The target is a RelE family toxin of a type II toxin-antitoxin system from Enterobacterales: MKLLFQETKSFEEDLRKLPEKLKEKVINSINEQSLSFAEKQIANSKKIKRLAQSNHCLNSESSLYELKVDLKTRVILSIDDDPLFGQVIFTLYRVVSPKDFQVALKNISEALYQRSKN

The starting design is an 80-residue minibinder: MVEEYVKRLEELAKKMSPEEREVVEILIEHLKEIKTKLQLILLVARFKSFRDKNRGKGYPYFDEVVEVLEEFIKVYDSNN

Backbone model:
């Protein structure tokens, strides 16, 4: 199974603003969760949580997830599992503090909803 | 630039056991699909995790593979 990453421009900007040690921590956390997902055990780990979808997204097998890197650092990502093509795509949306999390999530959800209505 | 590092890994793979070579060939396939420095960094982190998990299994070339990959990360950054 191929495990692929893509990131948004906002994710790159969020990451760039972080101290180098925290950047490494974020990258390591993403790596650990992707390895755990490949072993098919990890959608329920204490560090990653599937987020409830508040709008009517009709055909998505993807879900948004919160990855807890530490007490002050969260990643918003999606996982698109396509077993027909043998690949899983991780899309990295944002790196934010808990204070900013709900606004960031709302903005991502709205953008995804607008694309689905085209 | 990816082609240069892929060629270096392919030459190194010629010295490896069949088991080591199979792993490196998969790595090479993923290298050809990266499009950003972050994707390269994540791929290298994944390979380093695999190497560390498999210490002691007689894979003498994986440390050298990591050296090549980390050199590629440095060059990738300078090409932005």
């Amino acid at each position: 199974m191929k495990l692929l990453f893509q990131e948004t421009k906002s994710f790159e900007e969020d990451l760039r603003k972080l101290p180098e040690k925290l950047k490494e921590k974020v990258i390591n956390s993403i790596n650990e969760q992707s390895l755990s997902f490949a072993e098919k055990q990890i959608a329920n780990s204490k560090k990653i949580k599937r987020l409830a979808q508040s709008n009517h997204c009709l055909n998505s097998e993807s879900s948004l997830y919160e990855l807890k890197v530490d007490l002050k650092t969260r990643v918003i990502l999606s996982i698109d599992d396509d077993p027909l093509f043998g690949q899983v795509i991780f899309t990295l949306y944002r790196v934010v503090s808990p204070k900013d999390f709900q606004v960031a999530l709302k903005n991502i959800s709205e953008a995804l909803y607008q694309r689905s209505k085209n | 630039m990816v082609e240069e590092y892929v060629k270096r890994l392919e030459e190194l793979a010629k010295k490896m056991s069949p088991e080591e070579r199979e792993v490196v060939e998969i790595l090479i396939e993923h290298l050809k699909e990266i499009k950003t420095k972050l994707q390269l960094i994540l791929l290298v982190a994944r390979f380093k995790s695999f190497r560390d998990k498999n210490r002691g299994k007689g894979y003498p070339y994986f440390d050298e593979v990591v050296e090549v990959l980390e050199e590629f990360i440095k060059v990738y950054d300078s090409n932005n």

The site combines a stretch of strand near the target's N terminus, from K2 to E7, with neighboring helices. It offers nonpolar side chains such as F5, F11, L15, I27 and I30, and polar or charged ones such as K2, E7, N31 and E39. The binder meets this surface mainly with its third helix, which runs through positions 38 to 53, assisted by its second helix and the loop between them. All structures described here, and every gain, loss or tie, come from computation rather than measurement.

## Round 1: I26T

The binder's I26, in the second helix, makes no lasting contact with the target. It is replaced by threonine, which is also branched but smaller and more polar.

Predicted affinity increases, and I26T is carried forward. T26 does not engage the target either, so the contacts do not explain the gain.

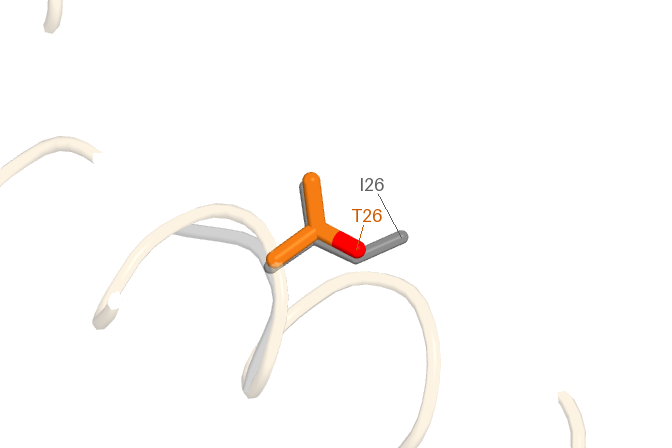
Close-up of I26T, with the old side chain in gray and the new one in orange; target residues, blue in these views, are too distant to appear here. The close-ups each come from a single predicted structure, whose polar contacts are dashed; some don't hold up in repeat predictions, and the text doesn't count them.

## Round 2: A45Y

In the binder's third helix, A45 rests against the target's N31 and forms a hydrogen bond to it through the backbone. The change puts a large aromatic ring in place of its methyl group.

The variant ranks far worse and is dropped. The model cannot place it on the target with confidence, so no new contacts can be assigned. Where an alanine already touches the opposing surface there is often little spare room, and tyrosine probably pushes the helix away.

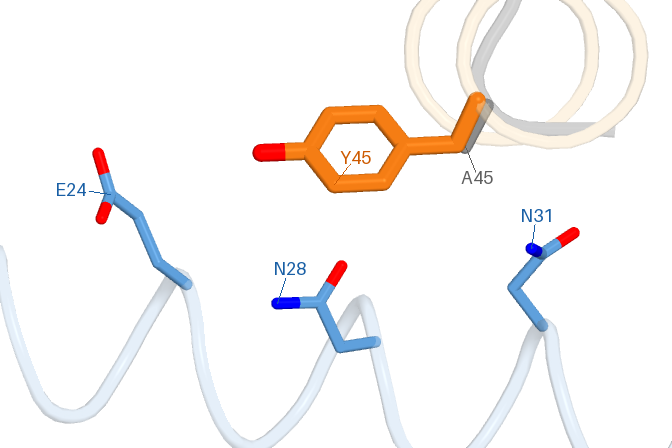
Close-up of A45Y with target residues E24, N28 and N31.

## Round 3: A45E

The same binder alanine, lying against the target's N31, now becomes glutamate, a flexible side chain with a negative charge.

Predicted binding is greatly reduced, and A45 stays. Again no reliable arrangement of the complex emerges. Glutamate and tyrosine differ in chemistry but both reach much farther than alanine, which suggests a limit on size. Stripping water from a carboxylate in a close contact could add to the cost.

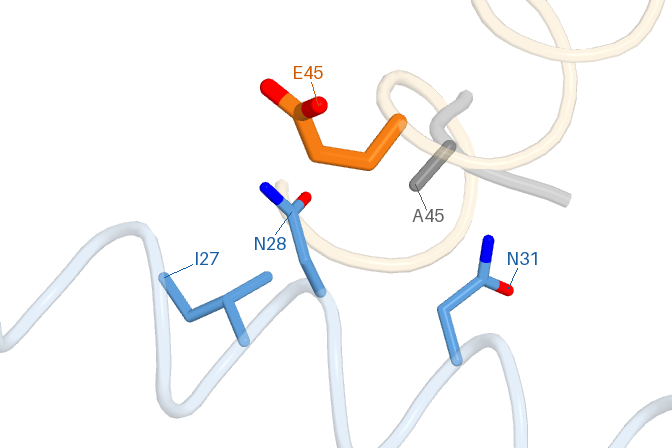
Close-up of A45E with target residues I27, N28 and N31.

## Round 4: A45N + R46N

Two adjacent binder residues become asparagine. A45 contacts the target's N31, while R46 lies along the target's L3 and L35, hydrogen-bonds to the backbone of L3, and uses its own backbone to bond to N31.

This design is far superior by the score and becomes the best design so far, with I26T + A45N + R46N. N45 both touches the target's N31 and hydrogen-bonds to it. N46 bonds to the target's N31 and S34 and keeps the contact with L35. The binder's L42 also gains a backbone hydrogen bond to N31. In exchange, position 46 gives up the target's L3, binder I41 loosens its contact with I27, and binder S49 loses its bond to N31.

The likely source of the gain is a compact polar network around the target's N31. An asparagine amide can both donate and accept hydrogen bonds, and its short side chain allows two helices to stay close. Since the changes arrive together, neither can be credited alone.

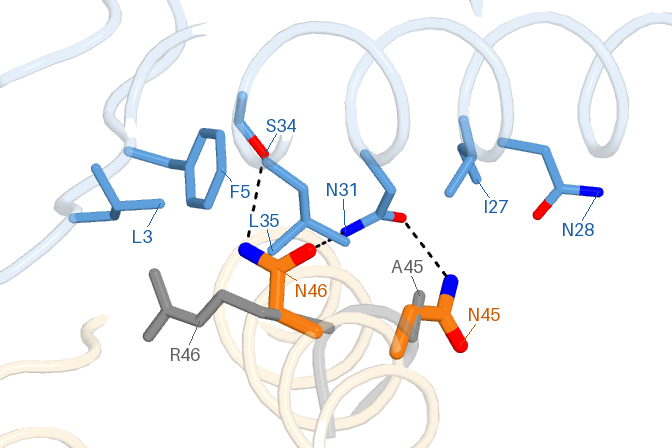
Close-up of A45N + R46N with target residues including L3, N31, S34 and L35.

## Round 5: F72L

F72 sits in the binder's fourth helix and has no persistent contact with the target. Leucine keeps the position hydrophobic while removing the ring.

Predicted binding is essentially unchanged, and F72 is retained. L72 also stays clear of the target. The hydrogen bond from binder Q39 to the backbone of target F5 disappears with no evident penalty, suggesting that the interface depends little on it.

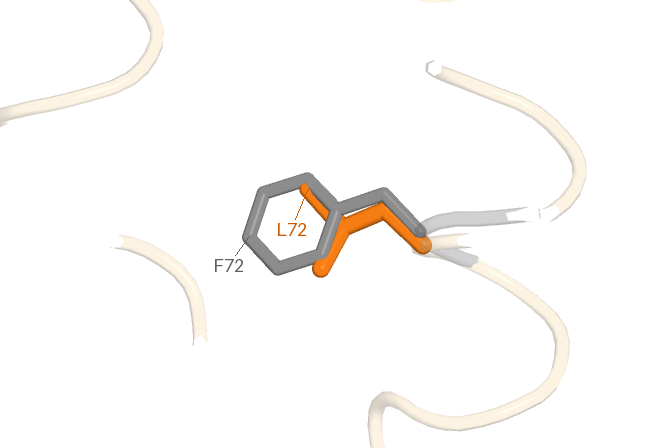
Close-up of F72L, with no target residue near enough to be drawn.

## Round 6: L38Y + N45Q

The binder's L38 nestles among the target's E7, F11, L15 and I27, and its N45 hydrogen-bonds to the target's N31. The first gains a phenolic ring, and the second is lengthened by one methylene group.

Predicted affinity decreases sharply, and neither change is kept. The binder's position on the target becomes uncertain. Tyrosine may be too bulky for the largely nonpolar hollow around L38, and glutamine may carry its amide past the place where N45 meets N31. Either could account for the result.

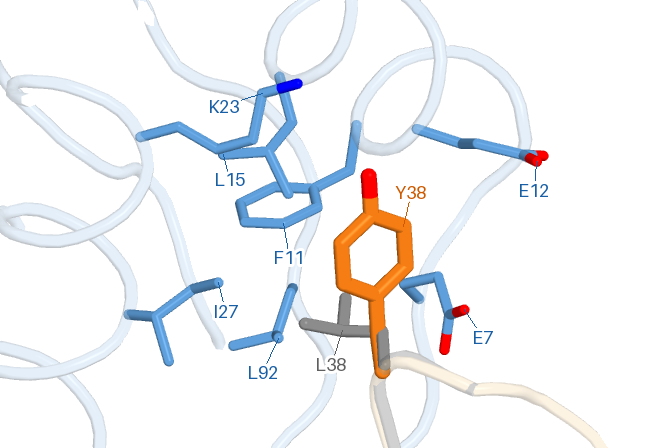
Close-up of L38Y, with the variant laid onto the earlier design's pose, showing target residues including E7, F11, L15 and I27.

## Round 7: L38F + I41R

Binder L38, with its contacts to the target's E7, F11, L15 and I27, now becomes phenylalanine. One helical turn along, I41, which only grazes the target's I27, becomes arginine.

The pair ranks far worse and is set aside, without a trustworthy model of the complex. Phenylalanine lacks the hydroxyl of tyrosine, so if position 38 is responsible in both rounds, the ring's bulk or shape is the likelier problem. However, R41 also brings a long, charged side chain near the nonpolar I27, and the two effects cannot be separated.

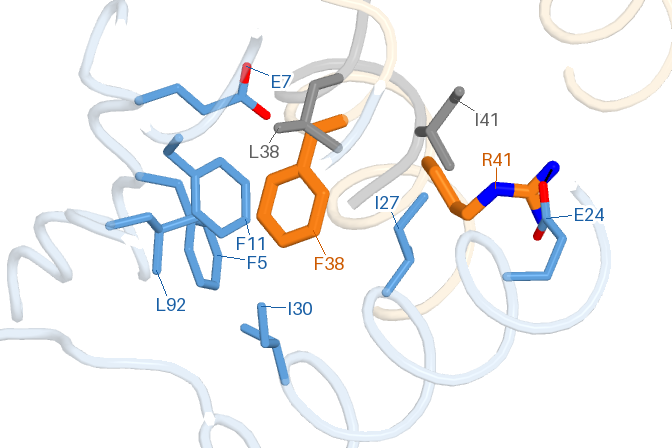
Close-up of L38F + I41R with target residues including F5, E7, F11, E24 and I27.

## Round 8: E33R + L42E

E33, in the binder's second helix, forms a salt bridge with the target's K2. Binder L42 covers the target's F5 and I30, and its backbone bonds to N31. The changes reverse the charge at 33 and introduce one at 42.

The variant is predicted to bind much more weakly and is discarded. No dependable binding geometry is found. Glutamate at 42 would press a charge against a hydrophobic patch, while arginine at 33 would face a lysine of like charge. Both are plausible liabilities.

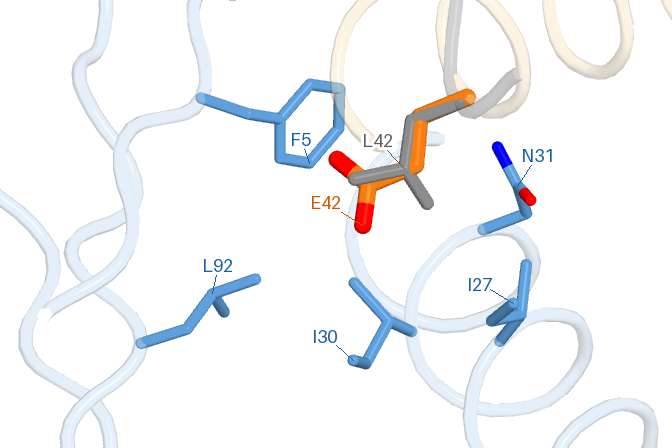
Close-up of L42E, with the variant laid onto the earlier design's pose, showing target residues F5, I27, I30, N31 and L92.

## Round 9: L42V + K53E

The binder's L42, in contact with the target's F5 and I30, is shortened to valine. Farther along the third helix, K53, which pairs with the target's E39, becomes glutamate.

The result is far inferior by the score, so both original residues remain. The complex is again too uncertain to read contacts from. Valine is nonpolar, but it may not reach F5 and I30, and it is less suited to a helix than leucine. E53 would meanwhile turn an attraction to the target's E39 into a repulsion. The loss could come from either change or both.

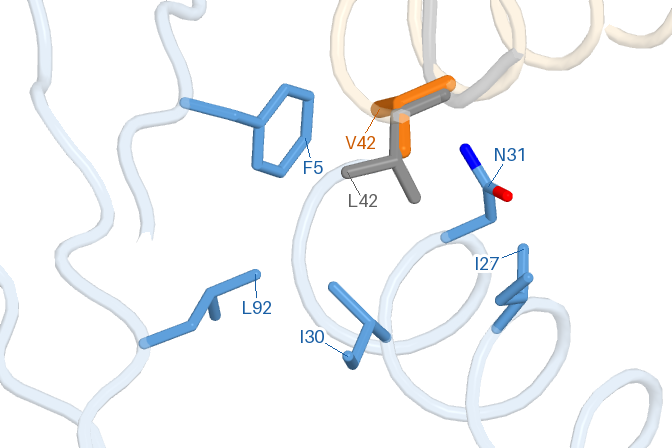
Close-up of L42V, with the variant laid onto the earlier design's pose, showing target residues F5, I27, I30, N31 and L92.

## Round 10: Y76F

Y76, in the binder's fourth helix, does not engage the target. The change removes only its hydroxyl group.

The variant ranks about level with the best design so far and is not adopted. F76 likewise lies outside the interface, where the hydroxyl appears to matter little.

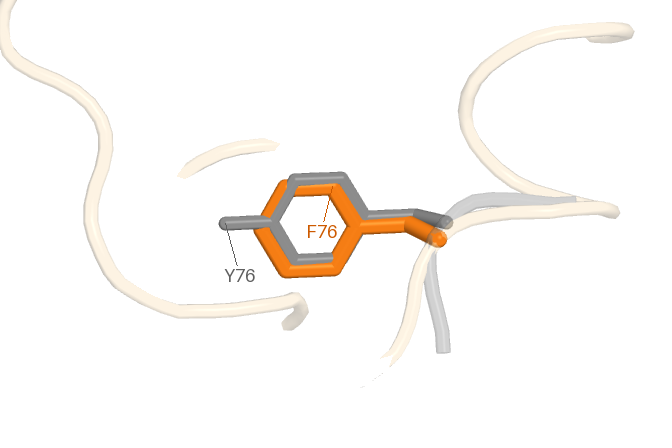
Close-up of Y76F, with no target residue within drawing range.

## Round 11: E33M

Binder E33, the salt-bridge partner of the target's K2, is replaced by the uncharged, flexible methionine.

Predicted affinity holds steady, and E33 stays. M33 leans against the target's L4, as does binder H30 in this variant, while the bond from binder Q39 to the backbone of target F5 is lost. The new nonpolar contacts may offset the missing salt bridge, or the bridge may contribute little in the first place.

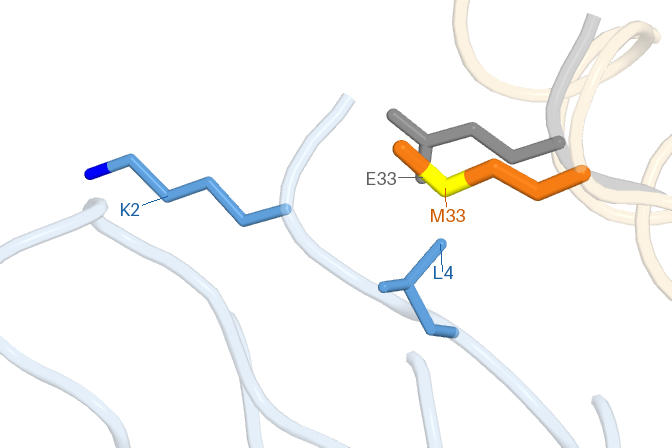
Close-up of E33M with target residues K2 and L4.

## Round 12: H30A

H30, in the binder's second helix, lies against the target's K2. Alanine trims its imidazole side chain back to a methyl group.

The variant is predicted to bind more tightly, and H30A joins I26T + A45N + R46N in the best design so far. A30 still touches the target's K2, and other binder residues gain contacts: T26 with K2, E33 with L4, and L43 with F5. Binder Q39 loses its bond to the backbone of F5.

Removing the ring probably lets the binder settle closer to the target's strand. A smaller side chain can thus enlarge an interface by allowing its neighbors to reach the surface.

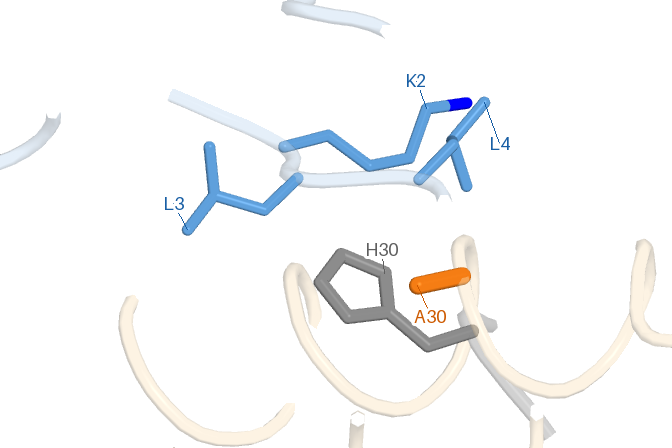
Close-up of H30A with target residues K2, L3 and L4.

## Round 13: V66A

The binder's V66 belongs to the fourth helix and makes no regular contact with the target. It too is shortened to alanine.

Predicted binding is about the same, and the change is not kept. A66 makes no target contact, so trimming here presumably does nothing to bring the two surfaces together.

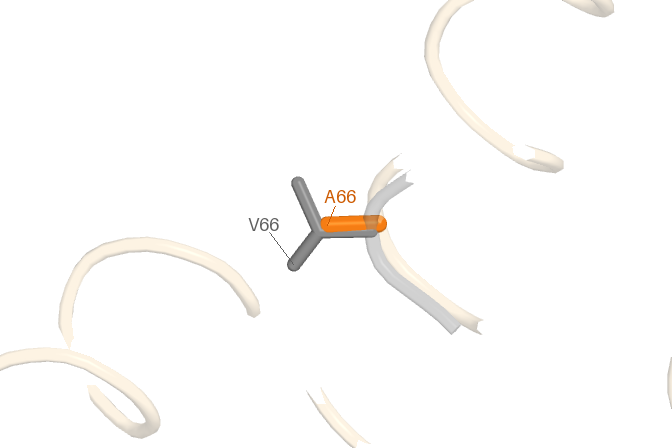
Close-up of V66A, with no target residue close enough to show.

## Round 14: E29Y + N45R

Binder E29, in the second helix, only brushes the target's K2, whereas N45 touches and hydrogen-bonds to the target's N31. Both receive larger side chains.

Predicted affinity decreases steeply, and the pair is dropped. The modelled complex nevertheless shows new interactions. Y29 lies against the target's K2 and L4 and hydrogen-bonds to Q87. R45 forms a salt bridge with the target's E24, touches I27 and bonds to N28. Binder S49 and the backbone of N46 pick up bonds to N31.

Against these gains, position 45 no longer holds the target's N31, binder L42 loses its backbone bond to that residue, and binder A30 and E33 lose their interactions with K2. The larger side chains seem to displace a close fit that the new contacts cannot repay. This agrees with the other losses involving long side chains at 45, although Y29 may share the responsibility.

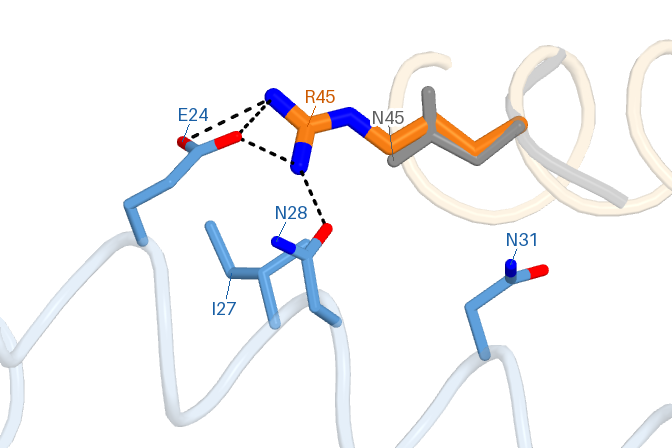
Close-up of N45R with target residues E24, I27, N28 and N31.

## Round 15: Y59F

Y59 lies in a binder loop after the third helix, without sustained contact with the target. Phenylalanine preserves its ring and removes the hydroxyl.

The variant ranks neither better nor worse to any clear degree, and Y59 is retained. F59 also stays off the target, consistent with a position that has little part in recognition.

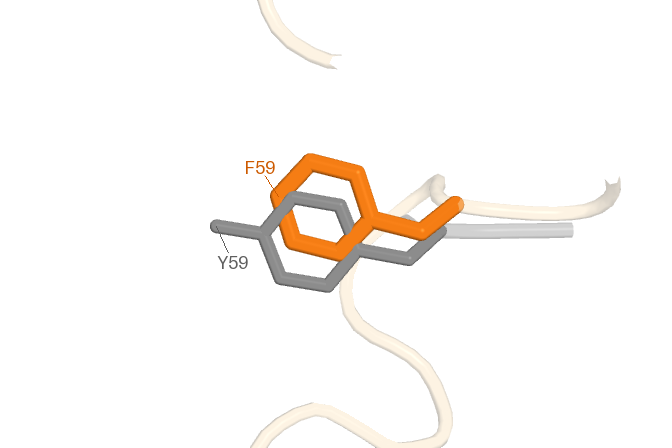
Close-up of Y59F, with no target residue nearby to draw.

## Round 16: E33S

In the best design so far, binder E33 pairs with the target's K2 and also rests against L4. Serine removes both its charge and most of its length.

Predicted binding is effectively unchanged, and E33 remains. S33 has no salt bridge and only a faint contact with the target's L4. Since glutamate, methionine and serine all perform similarly, the bridge to K2 appears dispensable. This points more toward L42E as the cause of the loss in round 8, though arginine at 33 could still carry a penalty of its own.

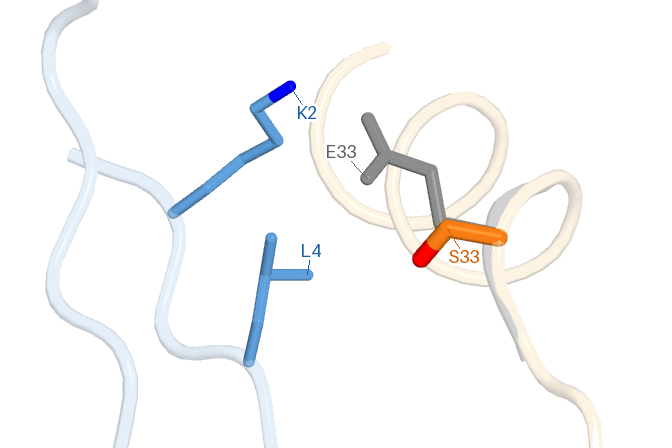
Close-up of E33S with target residues K2 and L4.

## Round 17: Y76F

The hydroxyl of binder Y76, which still sits apart from the target, is removed again, this time in the design that includes H30A.

The two designs are comparable by the score, and Y76 stays. F76 makes no contact with the target, as in round 10.

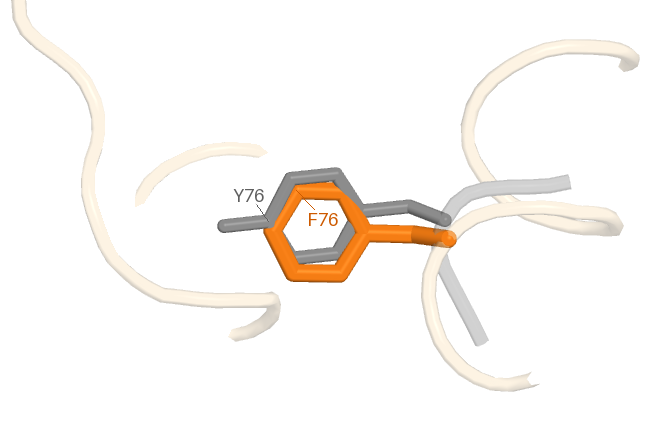
Close-up of Y76F, with no target residue close enough to be included.

## The resulting design

The best design overall carries I26T + H30A + A45N + R46N: MVEEYVKRLEELAKKMSPEEREVVETLIEALKEIKTKLQLILLVNNFKSFRDKNRGKGYPYFDEVVEVLEEFIKVYDSNN

It ranks far better than the starting design, and its interface is predicted with confidence.

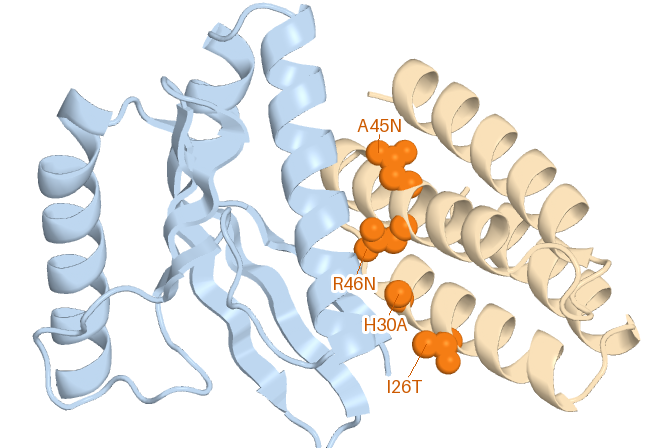
The whole final complex, with the target in pale blue, the binder in pale orange, and the side chains that differ from the start as orange spheres.

## What this target wants from a binder

The predictions favor a helix that combines a snug nonpolar fit with short hydrogen-bonding side chains. Binder L38 sits against the target's F11, L15 and I27, L42 covers F5 and I30, and L43 adds contact with F5. Leucine is the supported choice at 38 and 42. Rings at 38, and glutamate or valine at 42, accompany large predicted losses, though always alongside a second change.

Opposite the target's N31 and S34, the predictions favor asparagines at binder positions 45 and 46, which together give the largest gain. Long or bulky side chains at 45 are best avoided: tyrosine and glutamate rank far worse on their own, and glutamine and arginine do so in paired changes.

Beside the target's K2, a small residue at binder position 30 is favored, and threonine at 26 ranks better than isoleucine. Position 33 tolerates the loss of its salt bridge. Binder K53 pairs with the target's E39, and a charge reversal there is best avoided, although its separate effect is unknown. Binder T36 and Q39 supply hydrogen bonds to the target's E7 but remain untested. Modest changes away from the interface, at 59, 66, 72 and 76, leave predicted binding about where it was.